The target is a bacterial STAS/SEC14 domain-containing protein.

Target sequence: MFEKLPESLGNVVGYKATGTLSDADYKKLIPELDSLINEKGEIGLLLDFEEFDGWSLKAAFDDFRFAFKHHKKVKKFALVGDKKWEEEMAKLAKIFVFADARFFETSKIEDAWEWLKEGSKE

Starting minibinder: SLENLSIDELLARAKRLVRYIKREQARLGAGSPEVTEILMPAYIELALVLGRIAYLIRESGENAEEREDAIYNEIEEEINQ

Here is the predicted structure of the unmutated complex.
């Protein structure tokens, strides 16, 4: 499931992913992100994958469709975690969205928030 | 490499990846960190294939959104089978 993080502010939003992400989890998340994009124009996004266990195939497909649809609207993307493949996913997001995507270890989550808010609309 | 593949070839590869992932999840069980780690290369390749398809469609013309939706619907049908 996704839980919105309290550090979210303005056009910077973050979520913690817990367990195996489902199609239903993305069907709740995507409208919230679409609404923020429509309101702010461009956003910074943090996903905390520390407790992430995987995707259903539908969930992964939903994630990839969202990334491609909105690749110019997500200006900064921070993936927070401690697994090797999570870093690889952040590199893929950078290629597809042409936005600045970075991986942060869980212990560096405050650096991720500072980076996302750097140069954002104040 | 994906750079030399046509959209039809990329779509066929995406469908093969979907079938592979479905078989492995059915065999290994979904939702564990170990299964996620095993299947992550396949998920990454699927993302790369989808990205290449989207790039080629958008580069090619005016009805890109309609064509892109049609391709995504084909792949989603494969997922739902």
């Amino acid at each position: 499931m996704f839980e919105k993080l309290p550090e979210s502010l303005g056009n910077v939003v973050g979520y913690k992913a817990t367990g195996t992400l489902s199609d239903a989890d993305y069907k709740k998340l995507i409208p919230e992100l679409d609404s923020l994009i429509n309101e702010k124009g461009e956003i910074g996004l943090l996903l905390d994958f520390e407790e992430f266990d995987g995707w259903s195939l539908k969930a992964a497909f939903d994630d990839f469709r969202f990334a491609f649809k909105h690749h110019k609207k997500v200006k900064k993307f921070a993936l927070v975690g401690d697994k090797k493949w999570e870093e690889e996913m952040a590199k893929l997001a950078k290629i597809f969205v042409f936005a600045d995507a970075r991986f942060f270890e869980t212990s560096k989550i405050e650096d991720a928030w500072e980076w996302l808010k750097e140069g954002s609309k104040e | 490499s994906l750079e030399n593949l046509s959209i039809d070839e990329l779509l066929a590869r995406a469908k093969r990846l979907v079938r592979y992932i479905k078989r492995e999840q059915a065999r290994l069980g979904a939702g564990s960190p170990e299964v996620t780690e095993i299947l992550m290369p396949a998920y990454i390749e699927l993302a790369l294939v989808l990205g290449r398809i989207a790039y080629l469609i958008r580069e090619s013309g005016e009805n890109a959104e309609e064509r892109e939706d049609a391709i995504y619907n084909e792949i989603e049908e494969e997922i739902n089978q």

All structures and outcomes here are computed predictions, and none has been tested in the lab.

## Variant 1: three new charges

With Gly31 to Lys, Ala47 to Glu and Gly51 to Asp, the predicted verdict for binding was severe impairment. In the binder's loop, Lys31 lay against target Thr20 but lost glycine's backbone hydrogen bond to it. On helix 2, Glu47 only grazed target Phe64, where alanine had packed, and Asp51 met target Phe96. These aromatic surfaces probably offered little to a charged side chain.

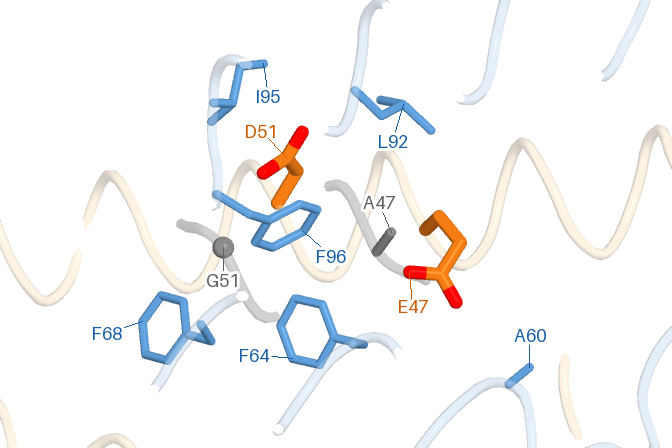
Ala47 to Glu and Gly51 to Asp near target Phe64, Phe68 and Phe96, with old side chains gray, new ones orange and target residues blue. Dashes in these pictures mark polar contacts in a single prediction; the description keeps to bonds found in a majority of the models.

## Variant 2: helix 1 and the loop

With Lys22 to Phe, Gln25 to Arg and Gly31 to Asp, the modelled binder appeared to bind far less tightly. Originally, Lys22 rested on target Leu57, Gln25 brushed target Trp55 and Leu57, and Gly31 bonded to target Thr20. The variant could not be placed reliably, leaving the cause unclear.

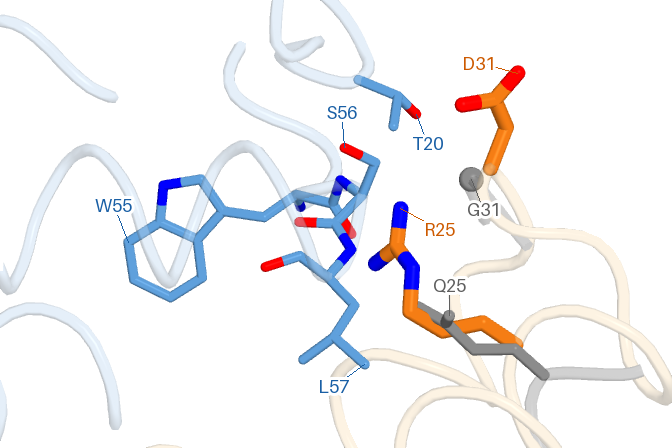
Gln25 to Arg and Gly31 to Asp, overlaid on the earlier pose near target Thr20, Trp55 and Leu57.

## Variant 3: late in helix 2

Once Ala54 to Val and Arg58 to Met went in, the starting design was predicted to be outperformed. Val54 packed against target Phe68, which alanine had hardly reached. Met58 gave up arginine's hydrogen bonds to target His71 and the Phe68 backbone, while binder Asp69 gained a salt bridge to target Lys69. Better hydrophobic packing may have helped outweigh the lost bonds. This became the running best.

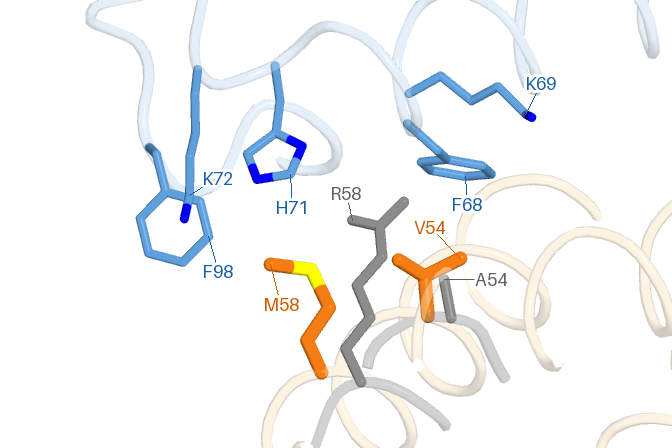
Ala54 to Val and Arg58 to Met near target Phe68, Lys69 and His71.

## Variant 4: positions 33 and 79

Upon mutating Pro33 to Arg and Ile79 to Val, the complex was predicted to form less readily. Early in helix 2, Arg33 replaced proline's packing on target Asp53 with a salt bridge and hydrogen bonds to the nearby target backbone. On helix 3, Val79 kept isoleucine's contacts with target Leu57, Lys58 and Phe61. These contacts did not explain the loss.

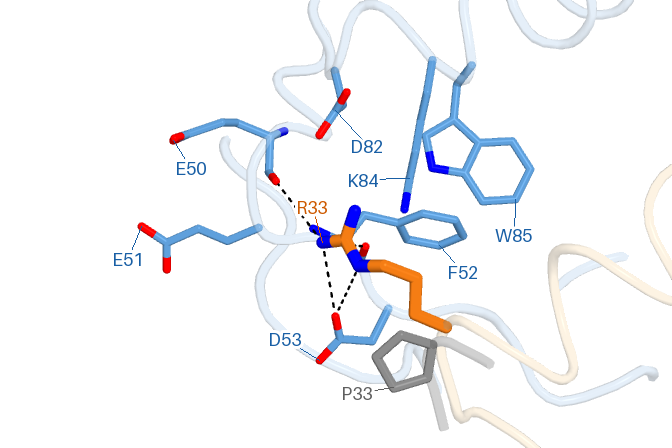
Pro33 to Arg near target Glu50, Phe52 and Asp53.

## Variant 5: three isoleucines

My read on the prediction for Ile21 to Tyr, Ile44 to Val and Ile79 to Thr: probably a large loss in affinity. The isoleucines, one per helix, had covered target residues including Leu57, Leu92 and Phe61, respectively. No trustworthy pose emerged, so disrupted hydrophobic packing was only a plausible guess.

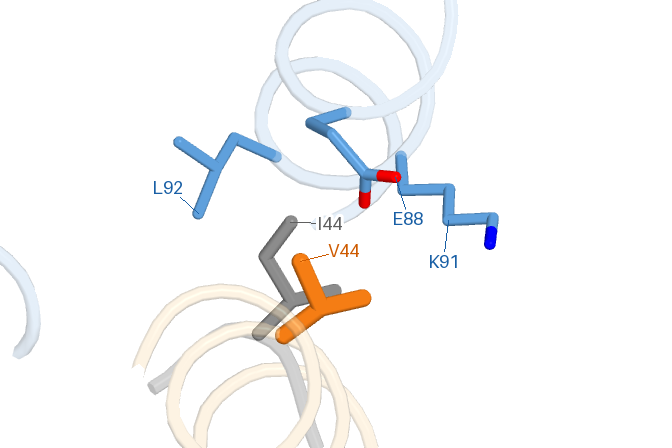
Ile44 to Val, overlaid on the earlier pose near target Glu88, Lys91 and Leu92.

## Variant 6: positions 18, 40 and 46

With Val18 to Tyr, Met40 to Ile and Leu46 to Val, the binder was expected to bind much less tightly. Val18 had touched target Leu57, Met40 had nestled against target Trp55, Trp85 and Glu88, and Leu46 had skimmed target Leu57 and Phe64. The new binding mode was uncertain, though beta-branched replacements may have fitted helix 2 poorly.

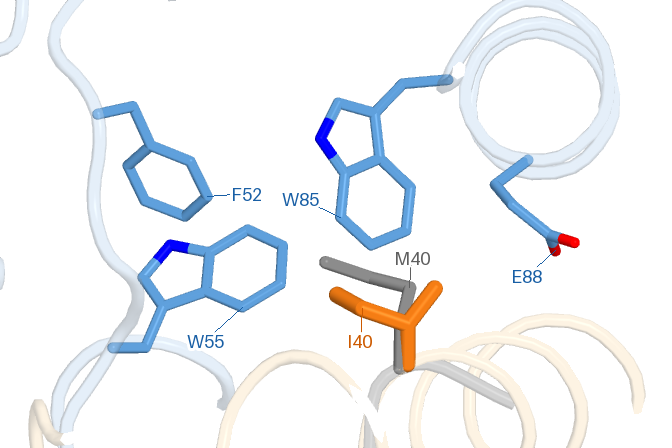
Met40 to Ile, overlaid on the earlier pose near target Trp55, Trp85 and Glu88.

## Variant 7: positions 21 and 40

For Ile21 to Arg and Met40 to Phe, the computed verdict was heavily impaired binding. Again there was no dependable pose. A charge where Ile21 had met target Leu57 could have been costly, as could a rigid ring where flexible Met40 had met the target's tryptophans.

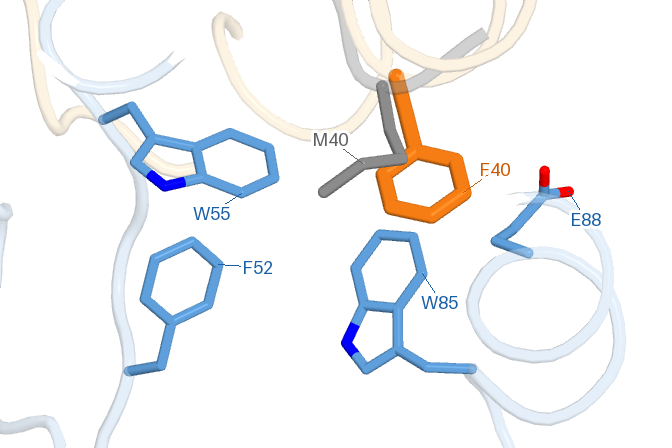
Met40 to Phe, overlaid on the earlier pose near target Phe52, Trp55 and Trp85.

## Variant 8: positions 22 and 46

With Lys22 to Arg and Leu46 to Gln, the binder appeared in the model to hold on far less tightly. Arg22 lost lysine's contact with target Leu57, while Gln46 traded leucine's light hydrophobic contacts for a hydrogen bond to target Trp55. The binder shifted, separating its Ile21, Gly31 and Pro33 from their target partners, which probably cost more than the new bond supplied.

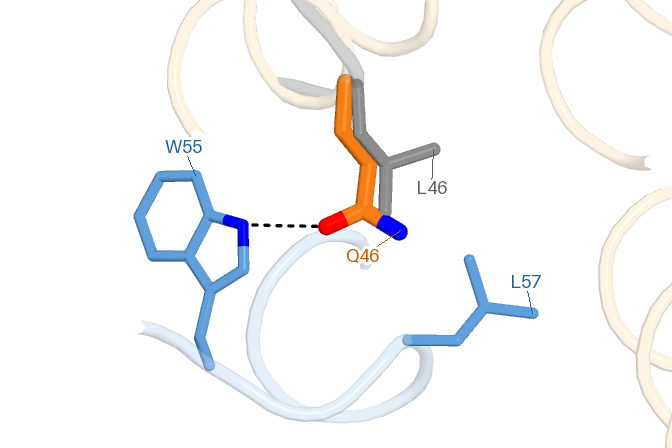
Leu46 to Gln near target Trp55 and Leu57, with the old binder overlaid on the new pose.

## Variant 9: positions 25 and 76

Against Gln25 to Met and Glu76 to Lys, the running best was predicted to be much the better binder. Position 25 stayed marginal, still grazing target Trp55. On helix 3, Glu76 had formed salt bridges with target Lys58 and Arg65, whereas Lys76 put a positive charge beside that arginine, probably turning attraction into repulsion.

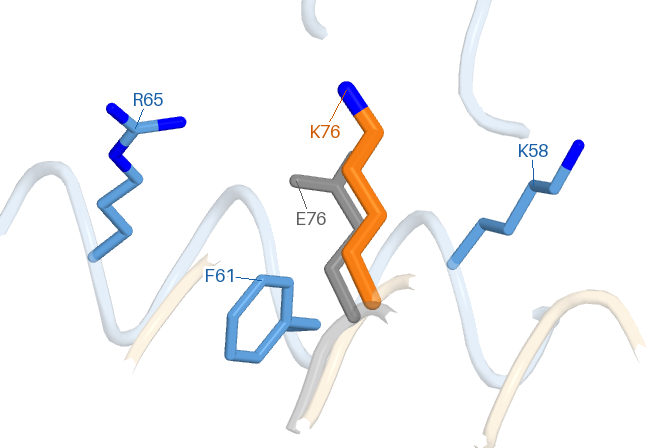
Glu76 to Lys near target Lys58, Phe61 and Arg65.

## Variant 10: the loop and helix 3

Upon mutating Gly31 to Pro, Asn73 to Asp and Asn80 to Asp, the complex was predicted to form more readily. Pro31 rested against target Thr20 in place of glycine's hydrogen bond. Neither asparagine had held a lasting contact, and Asp73 made none, but Asp80 formed a salt bridge with target Lys58. A stiffer loop and better charge matching may both have contributed. All three mutations were carried forward.

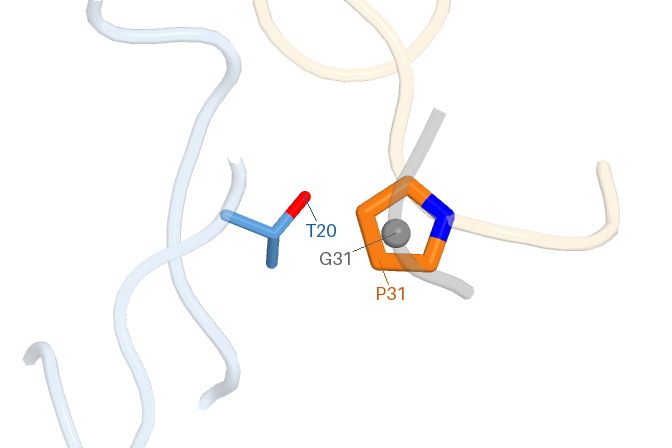
Gly31 to Pro beside target Thr20.

## Variant 11: positions 41 and 72

My read on the models of Pro41 to Ile and Tyr72 to Met: probably no real difference in affinity. Position 41 on helix 2 stayed out of steady contact. On helix 3, Met72 retained tyrosine's packing on target Phe61 and Arg65 but lost Lys69. New salt bridges from binder Asp69 and Asp73 to target Arg65 may have compensated. Neither mutation was kept.

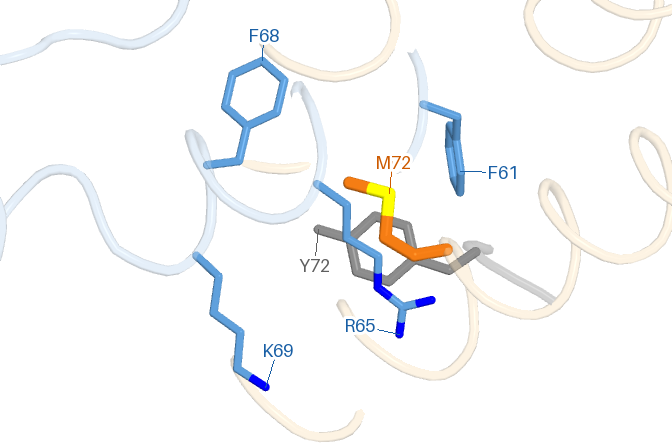
Tyr72 to Met near target Phe61, Arg65 and Lys69.

## Variant 12: positions 43 and 52

With Tyr43 to Phe and Arg52 to Gln, both on helix 2, the binder was expected to bind about as tightly. Phe43 lost the hydrogen bond to target Trp55's backbone but still sat against target Trp55, Leu57 and Ala60, suggesting that the ring mattered more than the hydroxyl. Position 52 had no steady partner either way. The running best stood.

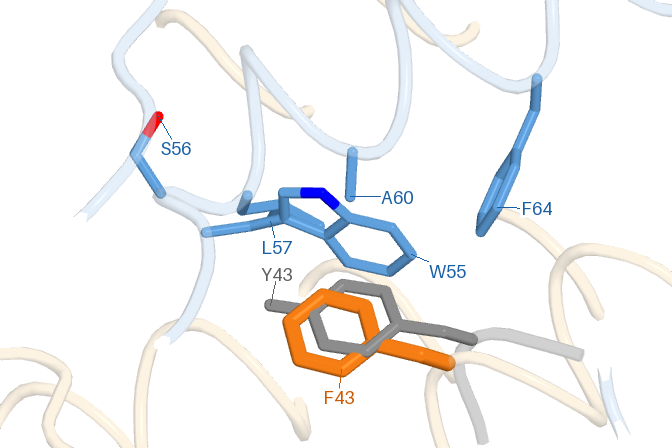
Tyr43 to Phe near target Trp55, Leu57 and Ala60.

## Variant 13: positions 18 and 31

For Val18 to His and Pro31 to Gln, the predicted verdict was a major impairment of binding. His18 pressed more closely on target Leu57 than valine had, while Gln31 nearly let go of target Thr20. The binder moved, and its Ile21 and Lys22 left Leu57, perhaps displaced by the bulkier histidine.

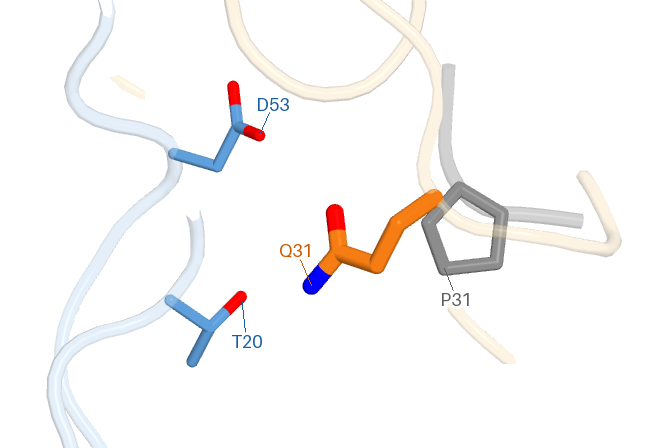
Pro31 to Gln near target Thr20 and Asp53, with the old binder overlaid on the new pose.

## Variant 14: positions 40 and 46

With Met40 to Gln and Leu46 to Ala, the modelled binder appeared to bind less tightly. Position 40 switched from target Glu88 to Trp85, and Ala46 lost leucine's faint contacts with target Leu57 and Phe64. Binder Leu50 also came away from target Phe61 and Phe64, so thinner hydrophobic packing was a possible cause.

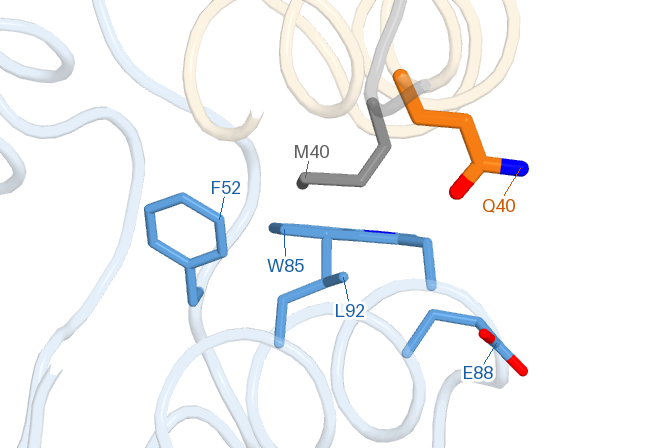
Met40 to Gln near target Trp85 and Glu88.

## Variant 15: two tryptophans and a glutamate

Against Met40 to Trp, Ile75 to Trp and Asp80 to Glu, the running best was computed to be the better binder by far. Trp40 reached target Phe52, Trp55, Trp85 and Met89, and Trp75 on helix 3 kept isoleucine's contact with target Phe61. However, Glu80 lost the salt bridge to target Lys58, and binder Thr36 left target Trp85. The extra bulk may have disturbed neighboring contacts.

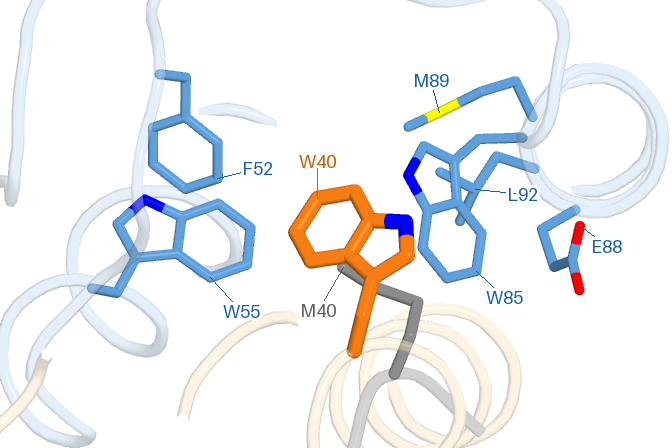
Met40 to Trp near target Phe52, Trp55, Trp85 and Met89.

## Variant 16: neighbors on helix 2

Upon mutating Tyr43 to Phe and Ile44 to Leu, the complex was predicted to form about as readily. Phe43 again preserved the ring's packing without the hydrogen bond. Position 44 moved from target Glu88 and Lys91 to Met89 and Leu92, apparently an even trade. Neither mutation was retained.

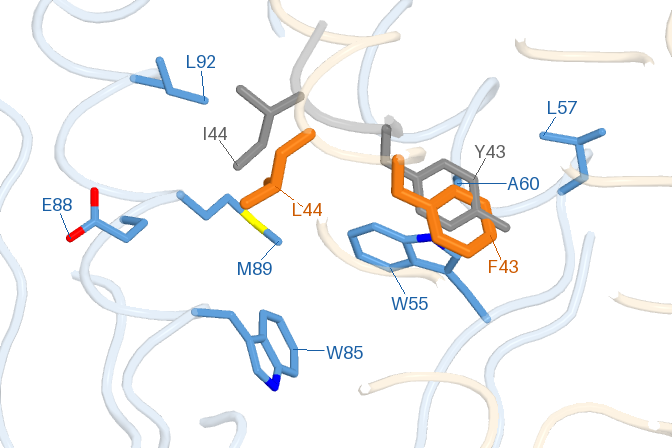
Tyr43 to Phe and Ile44 to Leu near target Trp55, Leu57, Met89 and Leu92.

## Variant 17: both ends of helix 2

My read on the prediction for Pro33 to Ala and Met58 to Arg: probably a gain in affinity. Ala33 stayed against target Asp53 and added a hydrogen bond between their backbones, plausibly because alanine has the amide hydrogen that proline lacks. Where methionine had lacked a steady partner, the restored Arg58 regained its bonds to target His71 and the Phe68 backbone. Either could have helped, and both entered the running best.

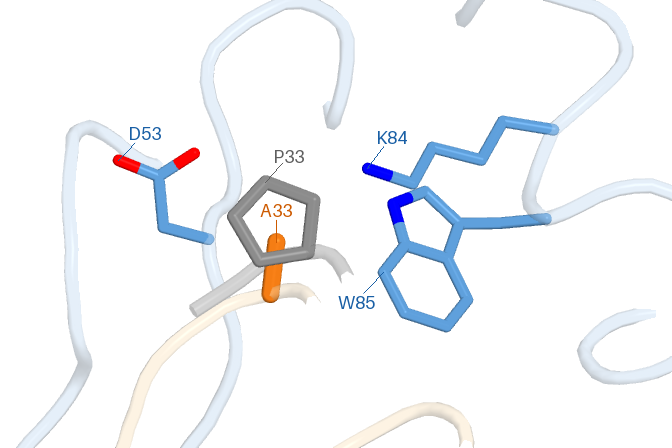
Pro33 to Ala near target Asp53, Lys84 and Trp85.

## Variant 18: positions 21 and 72

With Ile21 to Leu and Tyr72 to Phe, the binder was expected to bind less tightly. Leu21 still met target Leu57, and Phe72 kept target Phe61 and Arg65 while exchanging Lys69 for Phe68. Binder Pro31, Thr36 and Met40 lost contacts as Leu46 and Leu48 gained others, leaving no clear explanation.

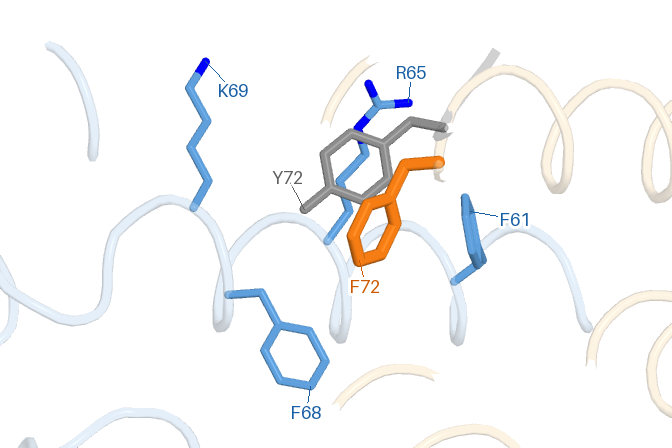
Tyr72 to Phe near target Phe61, Arg65, Phe68 and Lys69.

## Variant 19: the loop and helix 2

With Ser32 to Asn, Thr36 to Val and Ile44 to His, the running best was predicted to be roughly matched. Loop position 32 remained peripheral. Val36 added target Trp55 to threonine's contacts with Gly54 and Trp85, while His44 kept target Lys91 but lost Glu88 and Leu92. Gains and losses may have cancelled, and the mutations were not kept.

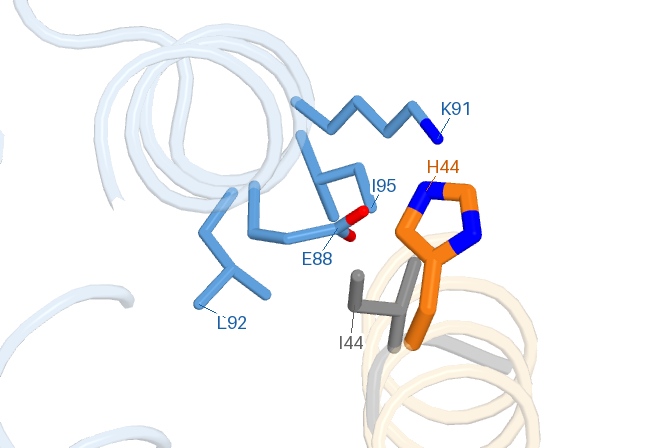
Ile44 to His near target Glu88, Lys91 and Leu92.

## What this target wants

Variant 17 was the overall best, predicted to bind far better than the start. It carried Gly31 to Pro, Pro33 to Ala, Ala54 to Val, Asn73 to Asp and Asn80 to Asp.

Final sequence: SLENLSIDELLARAKRLVRYIKREQARLGAPSAEVTEILMPAYIELALVLGRIVYLIRESGENAEEREDAIYDEIEEEIDQ

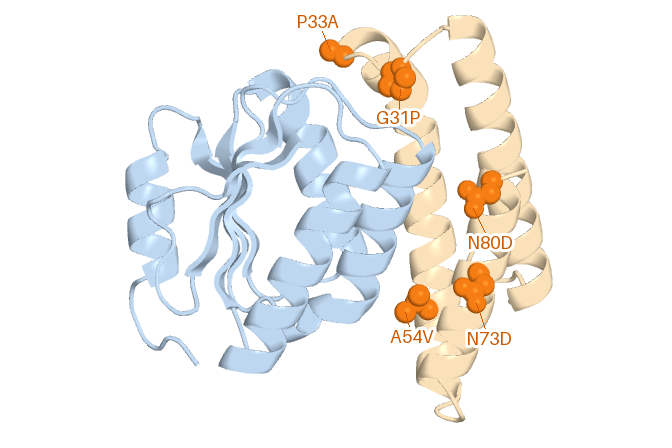
The final complex, with the target pale blue, the binder pale orange and side chains that differ from the start as orange spheres.

Because mutations always came in groups, preferences at single positions are inferences. The predictions favor a hydrophobic binder face of closely fitting side chains: Ile21 and Ile79 on target Leu57, flexible Met40 against target Trp55 and Trp85, and Ala47, Leu50, Val54, Tyr72 and Ile75 along target Phe61, Phe64 and Phe68. Binder position 43 accepted either Tyr or Phe, and position 44 tolerated some variation.

Around that face, they favor acidic binder residues at 69, 76 and 80, opposite target Lys69, Arg65 and Lys58. The best model also placed Pro31 against target Thr20, the Ala33 backbone against that of target Asp53, and Arg58 within hydrogen-bonding reach of target His71.

The predictions argue against charges facing the target's aromatic patch, a positive charge at binder position 76, and changes to binder Met40, Leu46 or the helix 1 residues around target Leu57. They also caution against trusting an added contact alone, since several variants gained one and still fared worse.